The target is the KH type-2 domain of uS3, a protein of the small ribosomal subunit in Rickettsia bellii. Its binding site spans the face and edge of a β-sheet, along with neighboring helices and loops.

Target sequence: IRELVNKSFTQAQVSRILIERPSNKSIIININAKKPNIIIGKNGSEIDKLKKAIEKMTSLSEVYINIHEVR

Starting binder, a helical miniprotein of 86 residues: PSEEERLLRRYVEDMLGNPYNIEIRIDKYLDEVGEDDVDVDKVMKKFRKRFRKKLRKADSAEEIKEALKERKKVVKEAVEEYKEEN

Co-folded model of the target and the binder:
């Protein structure tokens, strides 16, 4: 997961990725980036793609992603 | 409260405190319904108020998950409230 985020969003300048597992069916991904708009995309197109890729990679049904801006 | 509930509550509070995560949901809804000339900041405030109310009523991890599934509904409600005021 970390490699996917770092490779896909190099221009977003991701500084921190925190991954938590509330249960065996869910995952929480917190991303700190200087340019969160790149991760989000227009109308959330890029973050939706990320969510789907993580669901496929992990086979988890409950993926929760938060983006935090770092200055 | 369970570890699952605690982590999910933290996720929700972080989501509500970060305008980027809310703004994209509002923009997506407005695009779907074809609305323009909407003050997104005002709609975000209404969304936060309504969603925090739902979060306070949630007493379990499952209830928090149900509230998260209703995020689109809360956006719709916030936009409708905004429109009635303007």
């Amino acid at each position: 997961i970390r490699e996917l985020v770092n490779k896909s969003f190099t221009q977003a300048q991701v500084s921190r990725i925190l991954i938590e597992r509330p249960s065996n069916k869910s995952i929480i991904i917190n991303i700190n980036a200087k340019k969160p708009n790149i991760i989000i995309g227009k109308n959330g197109s890029e973050i939706d793609k990320l969510k789907k890729a993580i669901e496929k990679m992990t086979s988890l049904s409950e993926v929760y992603i938060n983006i935090h801006e770092v200055r | 409260p369970s570890e699952e509930e605690r982590l999910l509550r933290r996720y929700v509070e972080d989501m509500l405190g970060n305008p980027y995560n809310i703004e994209i949901r509002i923009d997506k809804y407005l695009d779907e319904v074809g609305e323009d000339d909407v003050d997104v900041d005002k709609v975000m405030k209404k969304f936060r108020k309504r969603f925090r109310k739902k979060l306070r009523k949630a007493d379990s991890a499952e209830e928090i998950k149900e509230a998260l599934k209703e995020r689109k509904k809360v956006v719709k409600e916030a936009v409708e409230e905004y429109k009635e005021e303007n």

All structures and outcomes here are computed predictions about the interface, not measurements. Each mutant carries swaps in the binder and is compared with its parent, the best design so far, called the incumbent.

The first mutant has valine in place of Asn18 and tyrosine in place of Asp31. Its predicted interface is far worse than the starting design's. Binder Asn18, in a loop, hydrogen-bonds to the backbone of target Ile67, which a valine side chain cannot do, while Asp31 only grazes target Asn43. The mutant has no reliable placement, so the cause is uncertain, and both swaps are dropped.

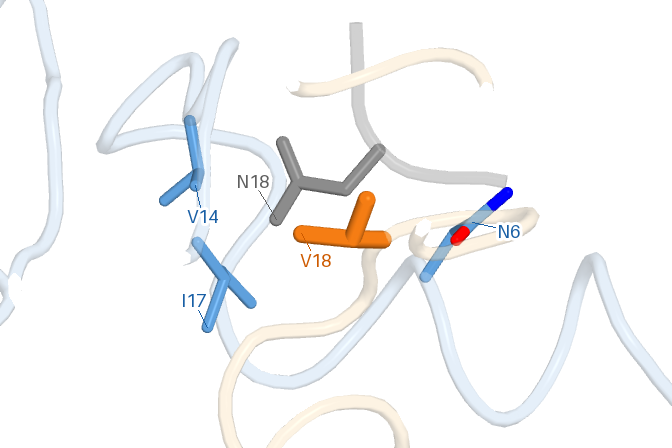
Valine (orange) in place of Asn18 (gray), with the old binder laid onto the new pose and target Asn6, Val14 and Ile17 in blue. Dashes in these pictures mark polar contacts in a single prediction; the text goes by what most predictions agree on, which may be fewer bonds.

Next come histidine in place of Met15, methionine in place of Asn18 and tyrosine in place of Ile24. This mutant is predicted to bind about as tightly as the incumbent, which stays. His15 hydrogen-bonds to target Asn66, and Tyr24 reaches beyond target Ile40 to Asn43, Gly44 and Ile47. However, Met18 trades the backbone bond for packing against target His68, and binder Tyr20 leaves target Ile40. Gains and losses may cancel.

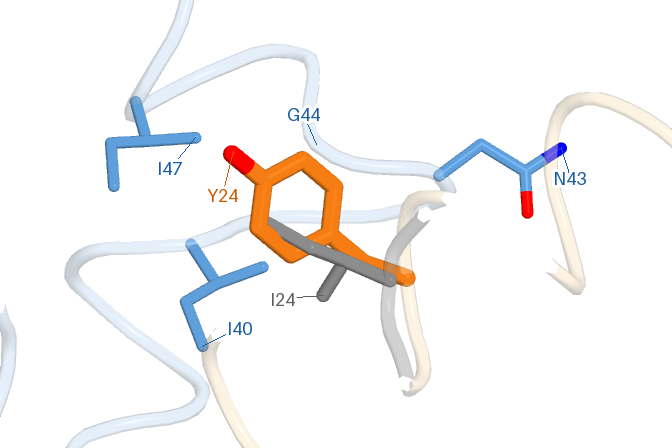
Tyrosine in place of Ile24, with target Ile40, Asn43, Gly44 and Ile47.

With arginine in place of Glu3, alanine in place of Val12 and lysine in place of Tyr20, modelled engagement of the target is far better, and this mutant becomes the incumbent. On the first helix, Arg3 hydrogen-bonds to the backbone of target Arg21, where glutamate had no steady partner. On the second, Lys20 keeps tyrosine's packing against target Pro36 and Ile40 but bonds to Asn37 instead of Glu69. Position 12 has no lasting contact either way. The added backbone bond may help, but no swap is tested alone.

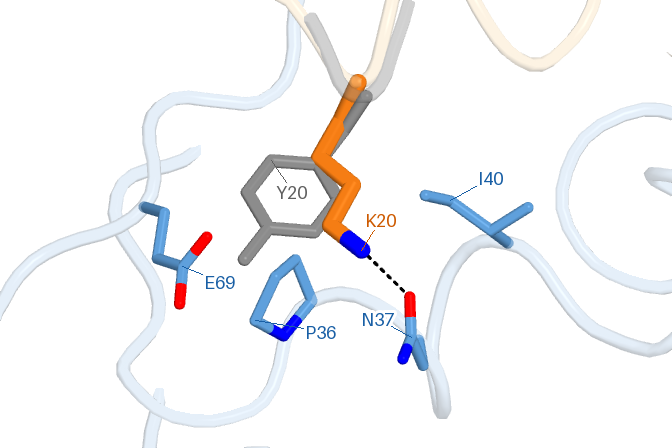
Lysine in place of Tyr20, with target Pro36, Asn37, Ile40 and Glu69.

In the presence of glutamate in place of Arg3, serine in place of Tyr11 and lysine in place of Asn18, predicted binding is greatly diminished. In the incumbent, Tyr11 lies across target Ile28, Tyr64, Ile65 and Asn66, a patch that serine is probably too small to cover. The side chains bonding to target Arg21 and His68 are replaced too, and no dependable pose emerges.

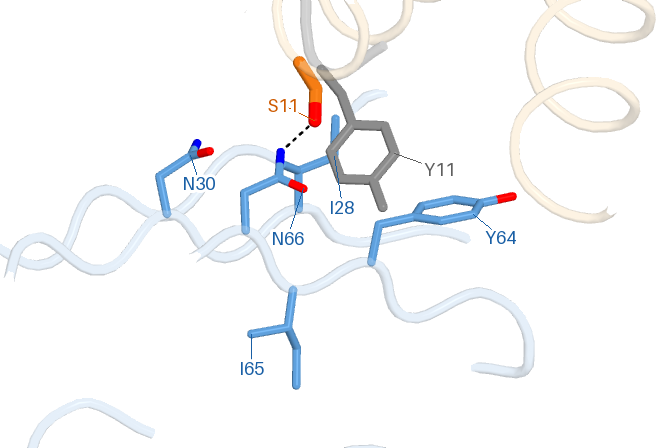
Serine in place of Tyr11, with target Ile28, Tyr64, Ile65 and Asn66.

Another mutant has phenylalanine in place of Tyr11, alanine in place of Lys20, tyrosine in place of Asp27 and lysine in place of Arg71. Its computed interface is worse than the incumbent's. Phenylalanine preserves tyrosine's packing and backbone hydrogen bond to target Asn66, suggesting that these need no hydroxyl. Positions 27 and 71 are peripheral. The likelier cost is the short Ala20, which loses target Pro36 and Asn37 and scarcely reaches Ile40.

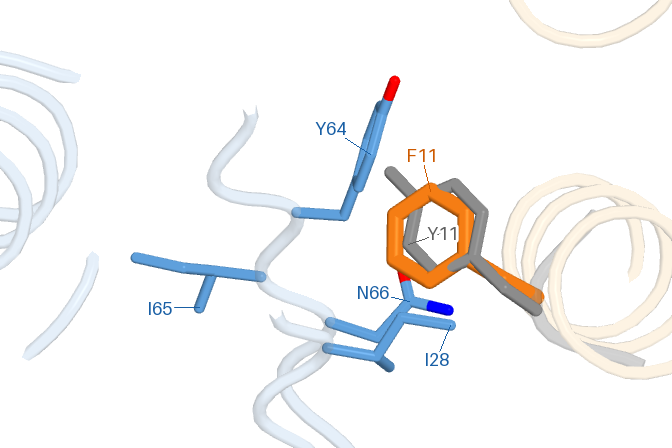
Phenylalanine in place of Tyr11, with target Ile28, Tyr64, Ile65 and Asn66.

Consider alanine in place of Leu8, lysine in place of Tyr11 and tyrosine in place of Ile24. The mutant is expected to bind far more loosely and cannot be placed with confidence. Binder Leu8 normally rests on target Pro22 and Tyr64, so shrinking it while replacing the nearby ring with a charge plausibly dismantles the first helix's hydrophobic face.

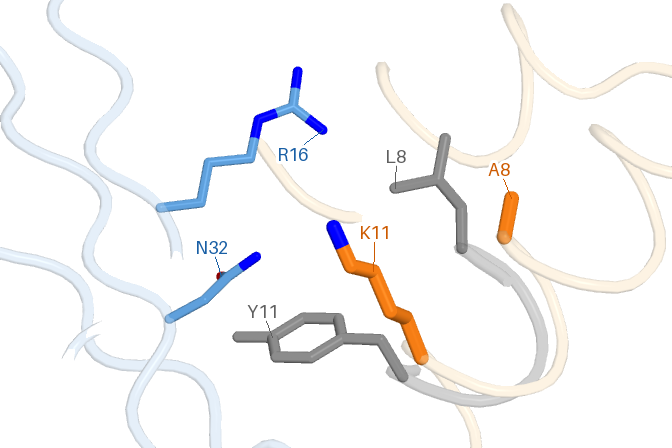
Lysine in place of Tyr11 and alanine in place of Leu8, with the old binder laid onto the new pose, beside target Arg16 and Asn32.

With isoleucine in place of Arg3, lysine in place of Leu7 and serine in place of Tyr11, predicted engagement is far worse, and the pose is unresolved. Isoleucine cannot supply arginine's hydrogen bond, lysine is a polar substitute for a leucine lying against target Glu20 and Pro22, and serine lacks the ring. Any of these could contribute.

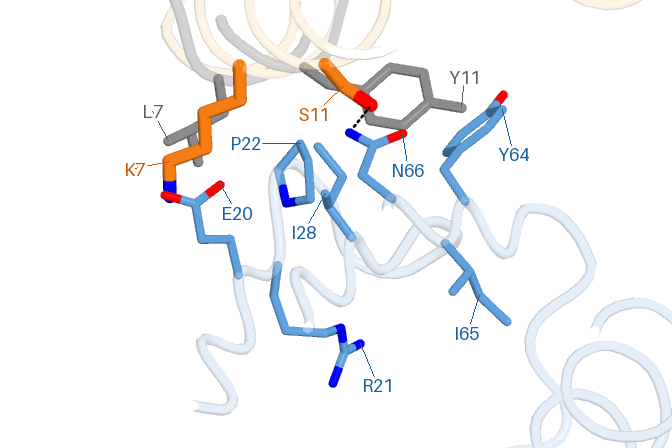
Serine in place of Tyr11 and lysine in place of Leu7, with target Glu20, Pro22, Ile28 and Tyr64.

Given tyrosine in place of both Leu7 and Asn21, modelled binding appears sharply diminished. Tyr7 keeps leucine's partners. Binder Asn21 hydrogen-bonds to the backbone of target Ile67, whereas Tyr21 bonds to that of target Ile65 and leans on Ile47. Binder Arg3 and Tyr11 also lose their bonds to target Arg21 and Asn66, respectively, suggesting that the added bulk shifts the binder along the sheet.

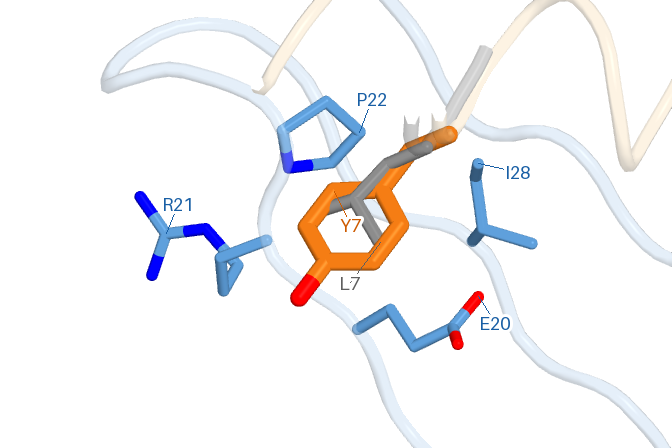
Tyrosine in place of Leu7, with target Glu20, Arg21, Pro22 and Ile28.

The next mutant has glutamate in place of Asp27 and leucine in place of Ala67. Its predicted interface is worse than the incumbent's. Asp27 only brushes target Asn43, and neither new side chain makes steady contact. The effect may be indirect, since binder Asp31 loses its hydrogen bond to target Asn43 and binder Asn21 its packing against target Asn66.

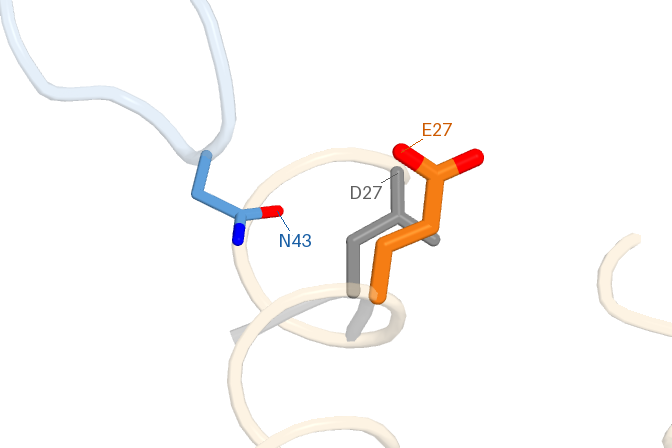
Glutamate in place of Asp27, with target Asn43.

Now take isoleucine in place of Glu4, valine in place of Tyr11 and arginine in place of Lys65. This mutant is predicted to bind far more loosely, with no trustworthy pose. In the incumbent, Glu4 touches target Pro22 and Lys65 forms a salt bridge with target Glu62. Arginine keeps the charge, so suspicion falls more on valine, which is hydrophobic but lacks a ring's breadth.

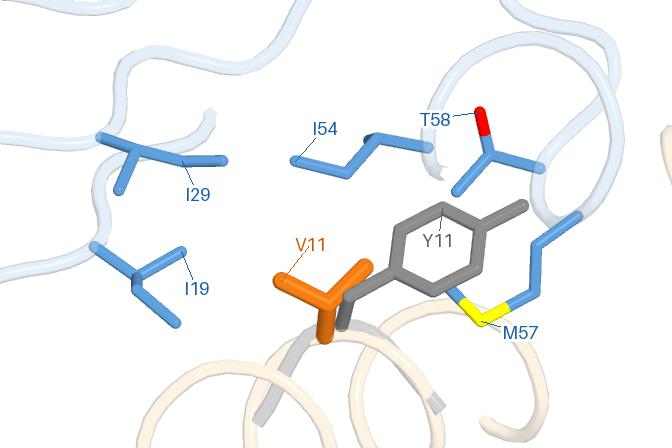
Valine in place of Tyr11, with the old binder laid onto the new pose, beside target Ile19, Ile29, Ile54 and Met57.

With glutamine in place of Tyr11, asparagine in place of Asp27 and tyrosine in place of Lys65, computed engagement is far worse, and the binder finds no settled position. A flexible amide probably covers the sheet poorly, and tyrosine cannot form the salt bridge to target Glu62.

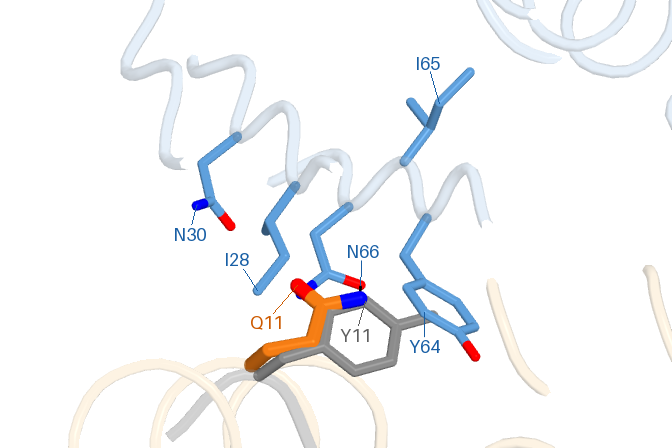
Glutamine in place of Tyr11, with target Ile28, Tyr64, Ile65 and Asn66.

In the presence of glutamate in place of Arg3, isoleucine in place of Leu8, lysine in place of Tyr11 and methionine in place of Asn18, predicted binding is greatly diminished. The old side chains meet the target from Arg21 and Pro22 across to His68, while the new contacts cannot be assigned. The result fits a need for the ring at position 11, without isolating it.

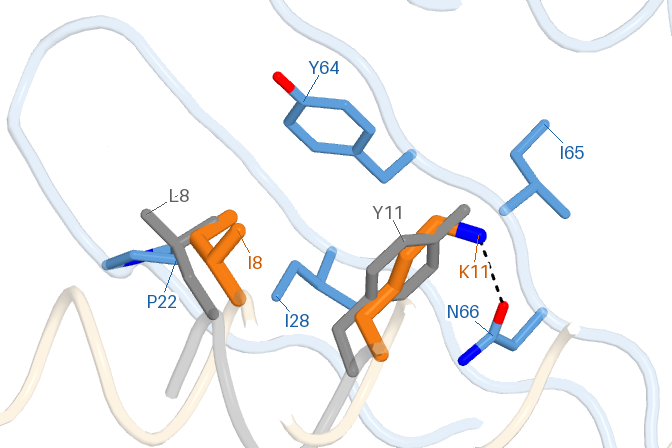
Lysine in place of Tyr11 and isoleucine in place of Leu8, with target Pro22, Ile28 and Tyr64.

Another mutant carries valine in place of Lys20 and serine in place of Asp31. Its predicted interface is better, making it the incumbent. Val20 gives up target Pro36 and Asn37 but nestles against Ile40 and Ile67, natural partners for a nonpolar side chain. Ser31 keeps the hydrogen bond to target Asn43 without aspartate's charge. Either swap could account for the gain.

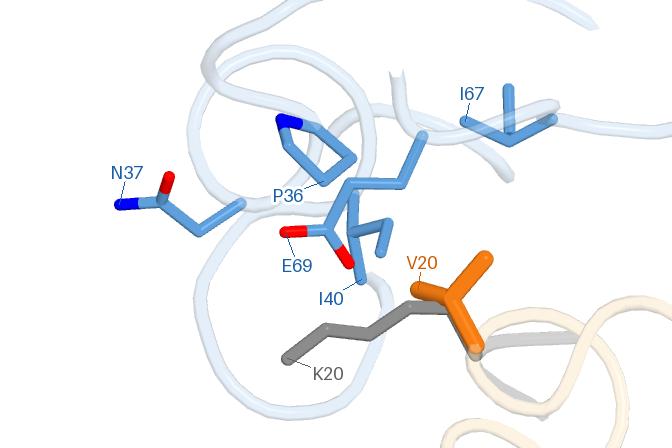
Valine in place of Lys20, with target Pro36, Asn37, Ile40 and Ile67.

Next come arginine in place of Lys49, lysine in place of Glu70 and isoleucine in place of Arg71. This mutant is expected to bind more loosely and is set aside. Of these residues on the third and fourth helices, only the old Arg71 even skims the target, at Tyr64. Elsewhere, binder Val20 loses its packing against target Ile40, and Ser31 its bond to target Asn43, changes that the local contacts do not explain.

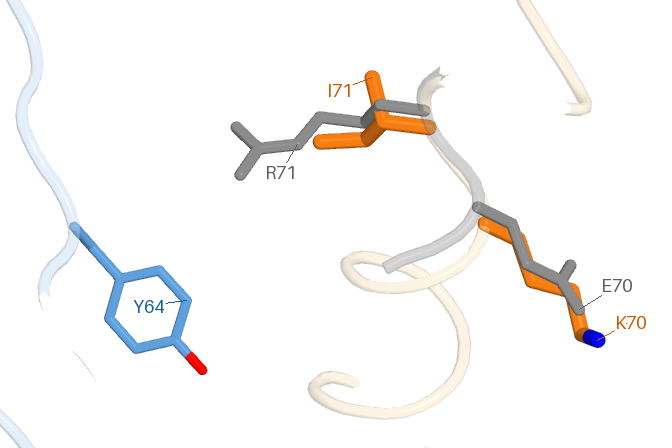
Isoleucine in place of Arg71 and lysine in place of Glu70, with target Tyr64.

With lysine in place of Tyr11, glutamine in place of Asn18, tyrosine in place of Ile24 and leucine in place of Lys83, modelled engagement is far worse, and no convincing pose forms. In the incumbent, Asn18 meets target His68, Ile24 meets target Ile40, and Lys83 has no steady partner. Loss of the ring at position 11 is again the likeliest cause.

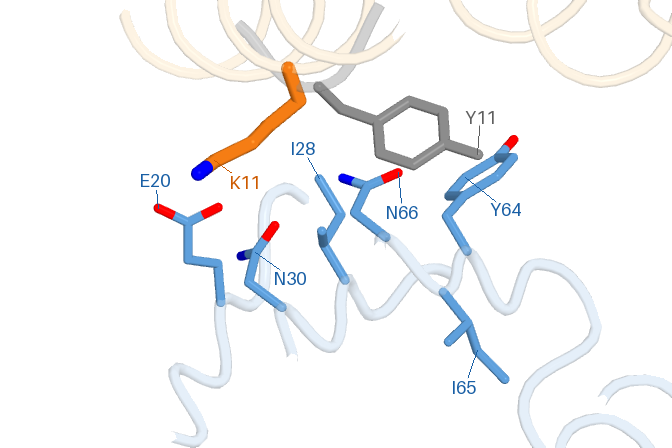
Lysine in place of Tyr11, with target Ile28, Tyr64, Ile65 and Asn66.

Given alanine in place of Gly17, lysine in place of Val20, tyrosine in place of Ile24 and isoleucine in place of Arg71, predicted binding is enhanced, and all four swaps pass into the incumbent. Tyr24 spreads over target Ile40, Gly44 and Ile47, where isoleucine reached only Ile40; glycine's lack of a side chain may leave room for the ring. Lys20 rests on target Pro36 rather than Ile40 and Ile67, and binder Asn18 releases target His68. Ala17 and Ile71 make no steady contact, though alanine may stabilize the first helix. The credit cannot be divided among the swaps.

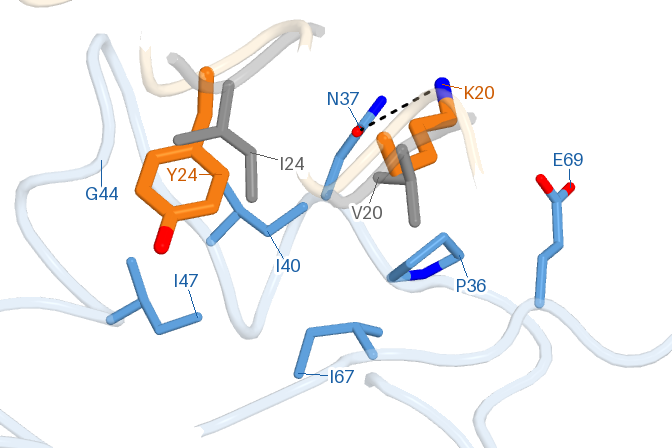
Lysine in place of Val20 and tyrosine in place of Ile24, with target Pro36, Ile40, Gly44 and Ile47.

A further mutant has methionine in place of Leu8, valine in place of Tyr11, tyrosine in place of Lys20 and threonine in place of Asn21. Its computed interface is far worse than the incumbent's. Met8 retains leucine's partners, and Tyr20 adds a hydrogen bond to target Glu69. However, Val11 reaches only target Ile28, and Thr21 loses the bond to the backbone of target Ile67. These two shorter side chains probably outweigh the gain.

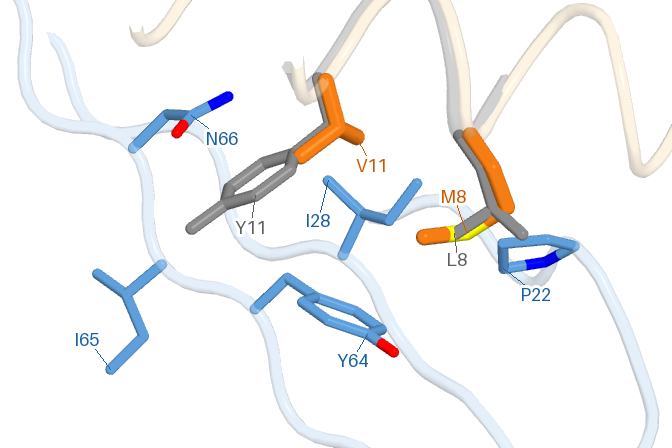
Valine in place of Tyr11 and methionine in place of Leu8, with target Pro22, Ile28 and Tyr64.

The best design is therefore the standing incumbent, which differs from the start by Arg3, Ala12, Ala17, Lys20, Tyr24, Ser31 and Ile71. Its interface is confidently modelled and predicted to be far better than the original.

Final sequence: PSREERLLRRYAEDMLANPKNIEYRIDKYLSEVGEDDVDVDKVMKKFRKRFRKKLRKADSAEEIKEALKEIKKVVKEAVEEYKEEN

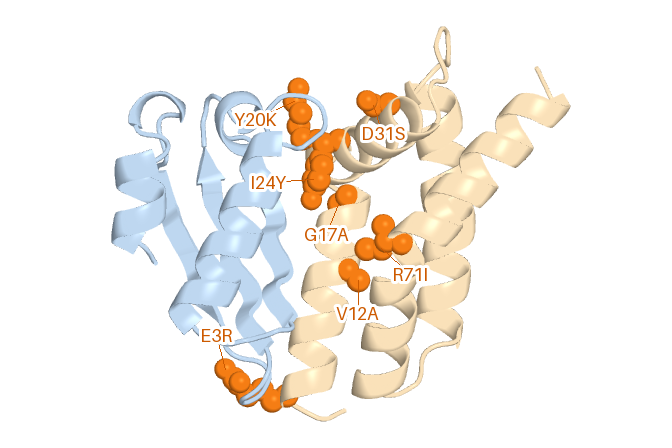
The final complex, with the target pale blue, the binder pale orange and side chains that differ from the start as orange spheres.

Above all, the predictions favor an aromatic ring at binder position 11, covering target Ile28 and Tyr64 through Asn66. Every mutant without it fares far worse, although each carries other swaps. Around the ring, the favored binder sets nonpolar Leu7, Leu8 and Leu68 against the patch formed by target Pro22 and Tyr64, and uses Arg3 and the compact amide of Asn21 to hydrogen-bond to the target's backbone. Its Arg10, Lys28 and Lys65 supply positive charges for target Glu20, Asp48 and Glu62, respectively.

Along the binder's second helix, lysine and valine both appear at position 20 in improved designs, tyrosine at 24 broadens the packing without guaranteeing a gain, and a small polar residue at 31 reaches target Asn43. The predictions argue against small or nonaromatic polar residues at position 11 and, more tentatively, against trimming position 8 or 20 to alanine or replacing Asn21 with a side chain that loses the backbone bond to target Ile67.